# Editing a nanobody against an NlpC/P60 phage cell wall peptidase

The target, a phage cell wall peptidase of the NlpC/P60 family from Sphingomonadales, or possibly one domain of it: MRDAIVAEARSWIGTPFHWEASVKGVGCDCKGLVAGVARALGLTEAESVFARATAYHRSIDAAYLRQGLAALFDQAEEARPGDVLLLRVGGKAQHLAILTEPGRMIHTYGKGPKCVVEVPMGAIWCAAIDSSWAWRTHNVD

The starting binder, a nanobody (VHH) of 113 residues: EVQLVESGGGVVQPGGSLRLSCVASRITVSNHLMAWYRQTPGNQRDWLATITIVGTLYYADSVKGRFTVSRDNAKNTVYLQMNSLRPEDTALYYCRDDFREYWGQGTLVTVSS

The two are predicted to dock like this:
Amino acid sequence: MRDAIVAEARSWIGTPFHWEASVKGVGCDCKGLVAGVARALGLTEAESVFARATAYHRSIDAAYLRQGLAALFDQAEEARPGDVLLLRVGGKAQHLAILTEPGRMIHTYGKGPKCVVEVPMGAIWCAAIDSSWAWRTHNVD
Amino acid sequence: EVQLVESGGGVVQPGGSLRLSCVASRITVSNHLMAWYRQTPGNQRDWLATITIVGTLYYADSVKGRFTVSRDNAKNTVYLQMNSLRPEDTALYYCRDDFREYWGQGTLVTVSS
């Protein structure tokens, strides 16, 4: 599953930043990237929570993101490839990225490159990690 | 419990083709993320391909364009079609249910002249 998550996230590289969007190659924000990965895997509950944030909450709120992660993901003690990283920006845990390799992440940021990119995590981003979240494995029996 | 049974391995010449099968029980393969891996002696298992619940396909760069993953829901079976086989493709091949984190027993593929 982790390899499929990373492969899907990488397929979004170059998608322009757009608030409240989740359309590969057209536009997404950080939540929309997570929703897009969930959609490609068939994880409909995760897609709904992260794609529909605008229906209930326009601004990014640390409590809202953490609530959605806690409801649908398992918090990890140590980040592994494919995990969703909750990152602090301006002192608030209000940004999401996907870890691809040790020390590398995929994200899209409105004040940065303004599209989905895979970047090395420098000291600033490593220090900004609030928490790490593993995609929940289903028991369908 | 989940059971995954791989078959279709064998000895083939370079440039040849094989089709591996993974028959599942106690899960429905179309409701799971199903994947293929391979392992050579003394090494970790390498990911090759995944088919998702919605039918999206992913491949490792080493096999892209040569291998194709597919499924037959009526037979509850996942396939790996392997074309243009090379000596470095010699390995034990595993089917995995990524949701249940369950491995099959593997099927051996040997590519030699």
């Amino acid at each position: 599953m982790r390899d499929a998550i990373v492969a899907e996230a990488r397929s979004w590289i170059g998608t322009p930043f757009h608030w409240e969007a989740s359309v590969k190659g057209v536009g997404c924000d950080c939540k929309g990237l997570v929703a897009g990965v969930a959609r490609a895997l068939g994880l409909t509950e995760a897609e709904s929570v992260f794609a529909r944030a605008t229906a209930y909450h326009r601004s990014i709120d640390a409590a809202y993101l953490r609530q959605g992660l806690a409801a649908l993901f398992d918090q990890a003690e140590e980040a592994r490839p494919g995990d969703v990283l909750l990152l602090r920006v301006g002192g608030k845990a209000q940004h999401l990225a996907i870890l691809t390799e040790p020390g590398r992440m995929i994200h899209t940021y409105g004040k940065g490159p303004k599209c989905v990119v895979e970047v090395p995590m420098g000291a600033i981003w490593c220090a900004a990690i609030d928490s790490s979240w593993a995609w929940r494995t289903h028991n369908v029996d | 419990e989940v059971q995954l049974v791989e078959s279709g391995g064998g000895v083939v010449q370079p440039g040849g083709s094989l089709r591996l099968s993974c028959v599942a029980s106690r899960i429905t393969v179309s409701n799971h993320l199903m994947a293929w891996y391979r392992q050579t002696p003394g090494n970790q298992r390498d990911w090759l391909a995944t088919i998702t619940i919605v039918g999206t396909l992913y491949y490792a760069d080493s096999v892209k364009g040569r291998f194709t993953v597919s499924r037959d829901n009526a037979k509850n079976t996942v396939y790996l079609q392997m074309n243009s086989l090379r000596p470095e493709d010699t390995a034990l091949y595993y089917c995995r249910d990524d949701f249940r984190e369950y491995w099959g027993q593997g099927t051996l593929v040997t590519v030699s002249s």

The site brings together the target's N-terminal M1, the helix carrying D3, A4, A7 and E8, the end of another helix at A40 and L41, the loop just beyond it, and the C-terminal tail. At the start, the binder's CDR2 and framework W47 lie against the helices, CDR1 reaches M1, L41 and V140, and CDR3 meets M1, L43 and the tail.

Numbering runs sequentially along each chain, with no antibody scheme, and every edit is in the binder. All structures and binding outcomes here are computed, and none has been measured.

## Y58L

In CDR2, Y58 rests on target A4, A7 and E8 and hydrogen bonds to E8. Versus the starting design, the Y58L candidate is probably the stronger binder, and it becomes the incumbent.

Leucine gives up the hydrogen bond but still covers A4 and E8. Binder W47 now reaches target A7, while T52 and V54 gain packing on target A40 and G42. The smaller side chain may let its neighbours settle closer.

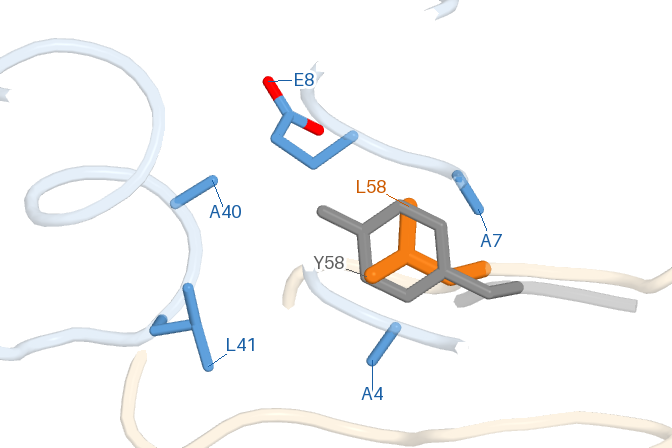
Y58L beside target A4, A7 and E8, with the old side chain gray, the new one orange and target residues blue. These views use one predicted model apiece and draw its polar contacts as dashes; only those that persist from model to model count as bonds in the text.

## D98N

D98, in CDR3, lies against target M1 and hydrogen bonds to its backbone. When D98N is applied, contact with the target should weaken sharply, so aspartate stays.

The candidate cannot be placed reliably on the target. Asparagine keeps nearly the same shape, which suggests that the charge matters, perhaps because M1 carries the chain's positive amino terminus.

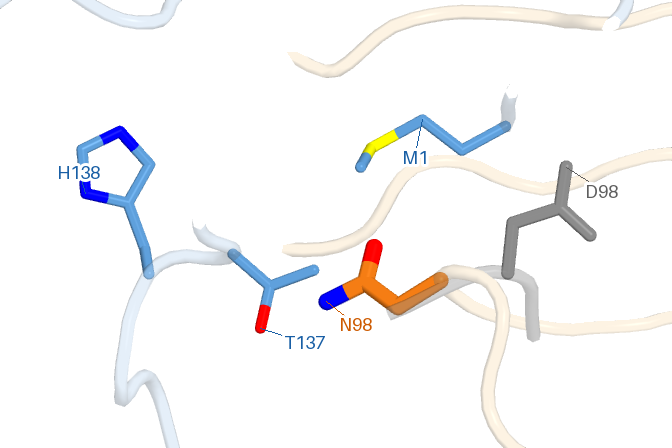
D98N laid onto the incumbent's pose, near target M1, T137 and H138.

## F99R

The incumbent's F99, also in CDR3, touches target M1 and T137. In this binder, F99R is predicted to boost binding greatly, and the edit is carried forward.

Arginine keeps both contacts, adds target L43, and forms a salt bridge with E45 and a main-chain hydrogen bond with H138. The pose shifts: binder I53 gains a backbone bond to target A40 as T52 loses its own, and binder T28 and H32 release target D141. The gain could come from the new polar contacts or from removing an awkward ring.

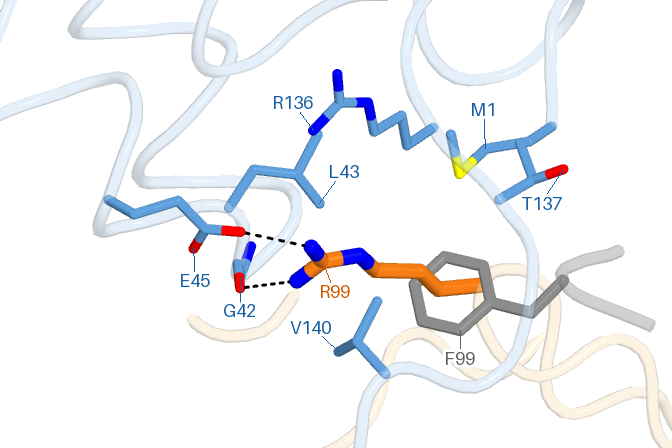
F99R among target M1, L43, E45 and T137.

## R99Y

R99Y puts a phenol in place of the arginine that engages target M1, L43, E45, T137 and H138. Versus the incumbent, this candidate is probably a much weaker binder, and it is dropped.

No dependable binding mode emerges. Since phenylalanine also trails arginine, a rigid aromatic ring may fit poorly between the target's loop and tail, even with a polar tip.

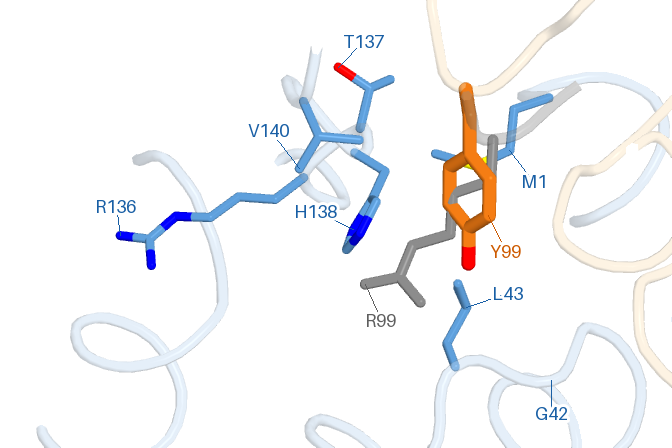
R99Y with target M1, L43, T137 and H138.

## R99S

R99S shortens the same arginine, removing the group that pairs with target E45. With this edit, binding should persist about unchanged, and the incumbent keeps R99.

The pose shifts, leaving serine with a backbone hydrogen bond to target T137, while binder T52 and I53 bond to the backbones of target A40 and L41. The salt bridge thus looks dispensable, and F99R may owe much of its gain to losing the ring.

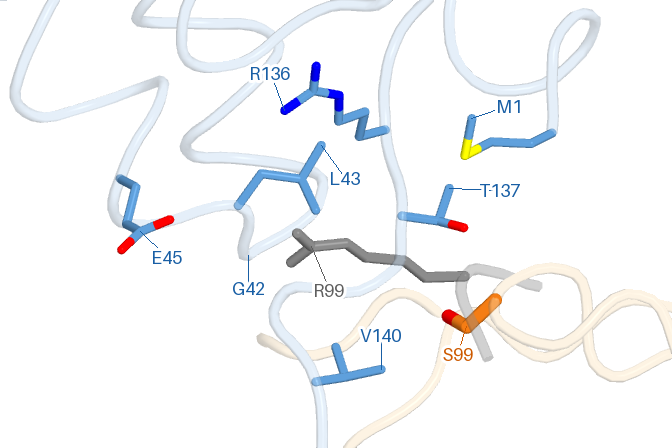
R99S with target M1, L43, E45 and T137.

## Y102S

At the end of CDR3, Y102 only grazes target N139. Y102S is predicted to reduce binding severely and is not kept.

Serine makes no consistent contact, and the main-chain bond between binder R99 and target H138 disappears. So little direct contact hardly explains the loss; tyrosine may instead support the shape of CDR3.

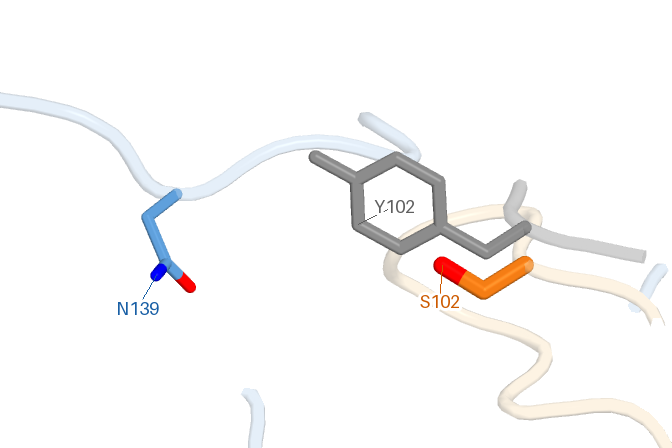
Y102S near target N139.

## D98F

D98F replaces the small acid lying against target M1 with a large hydrophobic ring. This candidate probably binds far more weakly than the incumbent, which stands.

The model finds no convincing pose. Phenylalanine might seem a good partner for methionine, but like asparagine it removes the carboxylate, which again points to a need for the charge.

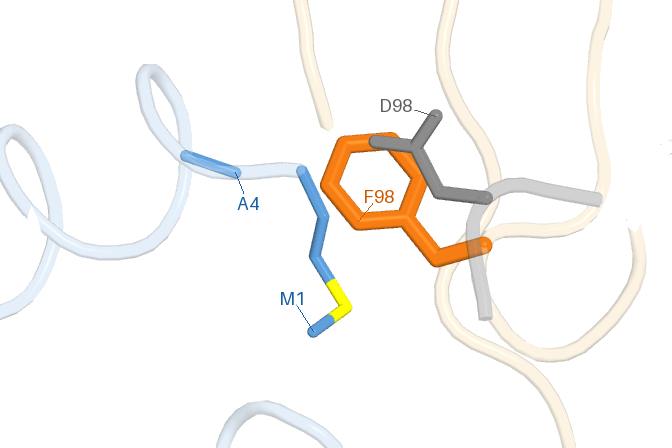
D98F overlaid on the incumbent's pose, beside target M1 and A4.

## V54R

V54, in CDR2, sits against target R39 and A40 at the helix end. When V54R is applied, contact with the target should weaken, so valine remains.

Arginine touches R39 and hydrogen bonds to its backbone but leaves A40. Binder T52 gains a bond to the A40 backbone as I53 loses one. Placing a flexible, positive side chain beside the target's own arginine may cost more than the new bonds return.

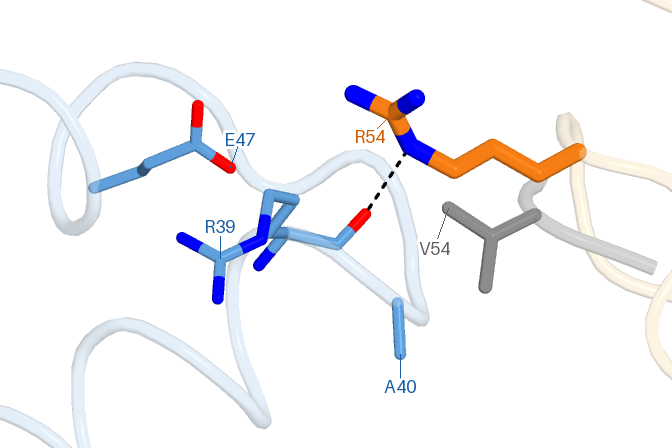
V54R with target R39, A40 and E47.

## T52D

Nearby in CDR2, T52 leans on target A40. In this binder, T52D is expected to reduce binding drastically, and it is discarded.

There is no trustworthy pose to inspect. The C-terminal end of a helix exposes backbone carbonyls, however, and a plausible reading is that threonine can donate a hydrogen bond to them whereas aspartate is repelled.

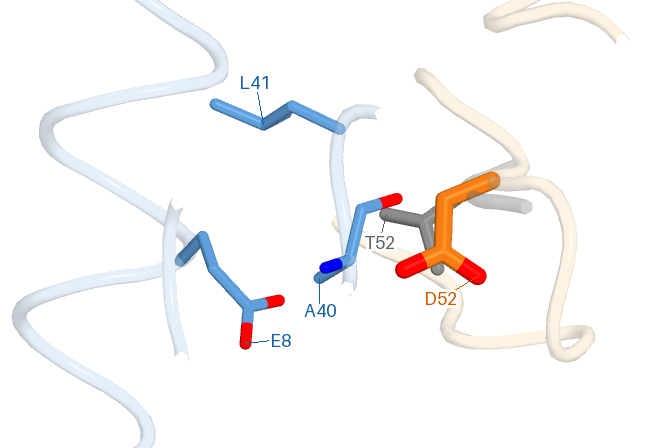
T52D laid onto the incumbent's pose, near target E8, A40 and L41.

## Y102I

Y102I puts a branched hydrophobic residue where tyrosine brushes target N139. Versus the incumbent, this candidate is probably the weaker binder, so Y102 stays.

Isoleucine has no lasting contact with the target either. Its penalty is milder than serine's, consistent with hydrophobic bulk partly replacing the ring's support of CDR3, though the contacts do not show this.

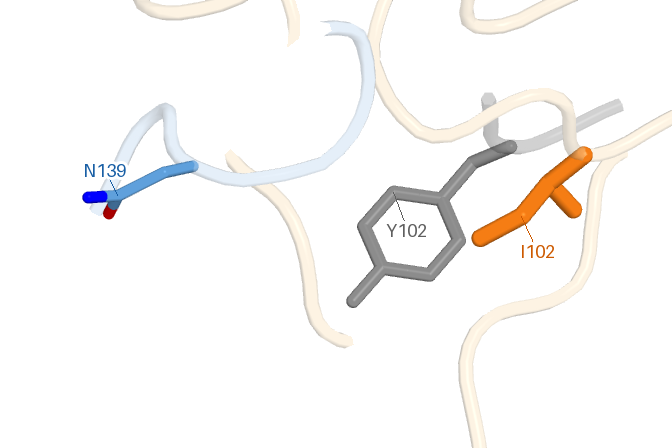
Y102I beside target N139.

## L33G

From CDR1, L33 touches both M1 and L41 of the target. With L33G, binding should weaken greatly, and the incumbent is retained.

The candidate has no well-defined position on the target. Glycine probably leaves a gap against these two hydrophobic residues and may also loosen the binder's backbone.

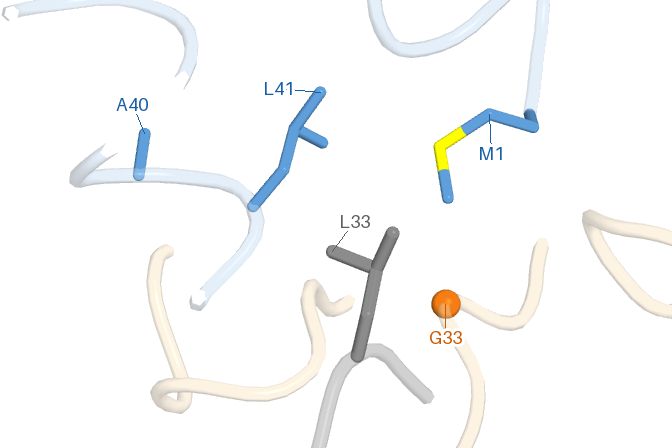
L33G facing target M1, A40 and L41.

## R96Y

R96, at the base of CDR3, makes only glancing contact with target M1. R96Y is predicted to cut binding heavily and is left behind.

No reliable complex results, and that faint contact does not explain why. Arginine may organize the loop, perhaps through nearby acidic residues, or tyrosine may simply not fit.

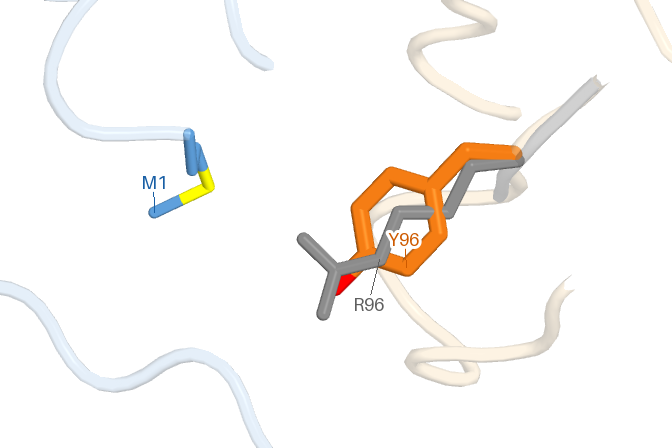
R96Y superposed on the incumbent's pose, next to target M1.

## L33I

L33I keeps the size of the leucine resting on target M1 and L41 but moves its branch nearer the backbone. This candidate is probably a stronger binder than the incumbent, and it takes over.

Isoleucine touches the same pair. Binder T52 now hydrogen bonds to the target's A40 backbone and contacts L41, binder I53 moves its main-chain bond from A40 to L41, and V54 leaves target R39. The changed shape seems to reseat CDR2 on the helix end.

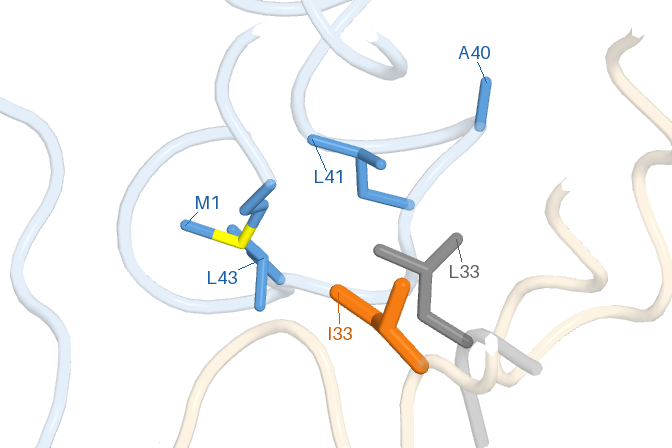
L33I among target M1, A40, L41 and L43.

## I53R

In CDR2, I53 lies on target G42 and shares a main-chain hydrogen bond with L41. When I53R is applied, binding should remain about the same, and the edit is not adopted.

Arginine still touches G42 and now bonds to its backbone. Binder V54 also reaches G42, while T52 loses its packing on target A40. These exchanges appear to cancel.

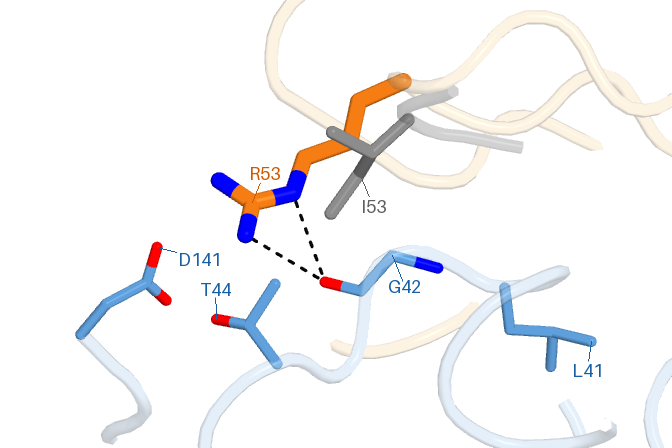
I53R with target L41, G42, T44 and D141.

## L58Y

L58 now covers target A4, A7 and E8, and L58Y restores the starting residue. In this binder, the edit is predicted to reduce binding, so leucine stays.

Tyrosine recovers its hydrogen bond to E8, but binder W47 loses its packing on target A7, and T56 on target A40. The comparison agrees in both directions, suggesting that the ring holds its neighbours away from the helices.

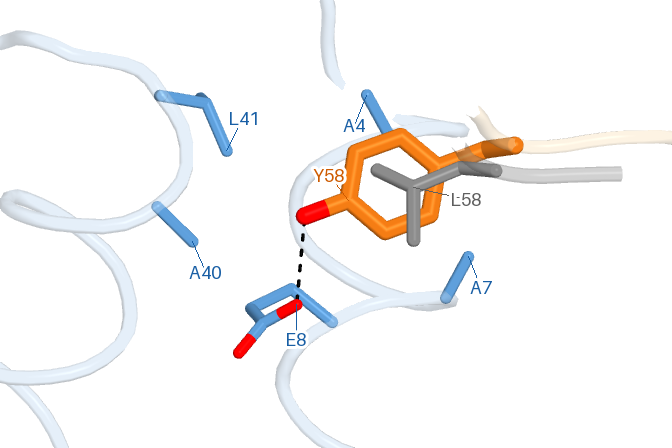
L58Y against target A4, A7 and E8.

## The design with Y58L, F99R and L33I

The best design carries these three edits and is predicted to bind far better than the start: EVQLVESGGGVVQPGGSLRLSCVASRITVSNHIMAWYRQTPGNQRDWLATITIVGTLLYADSVKGRFTVSRDNAKNTVYLQMNSLRPEDTALYYCRDDRREYWGQGTLVTVSS

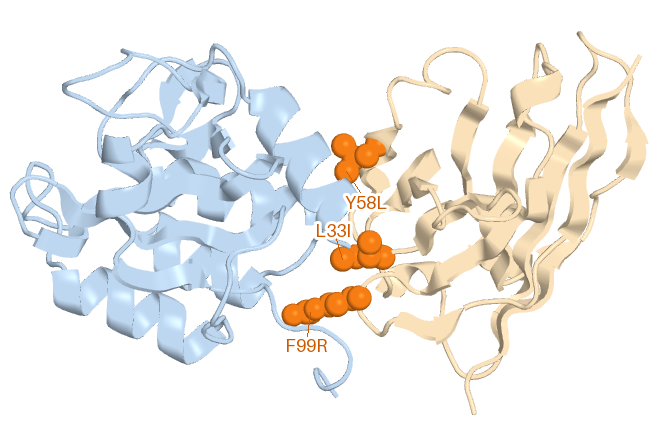
The whole final complex, with the target pale blue, the binder pale orange and the side chains changed by L33I, Y58L and F99R as orange spheres.

## What this target wants from a binder

The predictions favor aliphatic side chains of moderate size against the helices and M1. Binder position 33 covers target M1 and L41, where isoleucine does better than leucine and glycine far worse. At position 58, leucine on target A4, A7 and E8 is preferred to tyrosine despite the lost hydrogen bond, with binder W47 and T50 packing alongside.

Around target A40 and L41, the modelled interface relies on hydrogen bonds to the backbone, made by binder T52, T56 and the main chain of I53. Threonine is strongly favored over aspartate at 52 and valine over arginine at 54, while 53 accepts either isoleucine or arginine.

In CDR3, the predictions favor D98 against target M1 and a polar, non-aromatic residue at 99, either arginine or serine. In the best design, R99 bonds to the backbones of target R136 and H138 without the E45 salt bridge, and binder R100 pairs with target D141. The changes to avoid in this loop are removing the charge at 98, putting a ring at 99, and replacing R96 or Y102, which both appear to matter although they scarcely reach the target.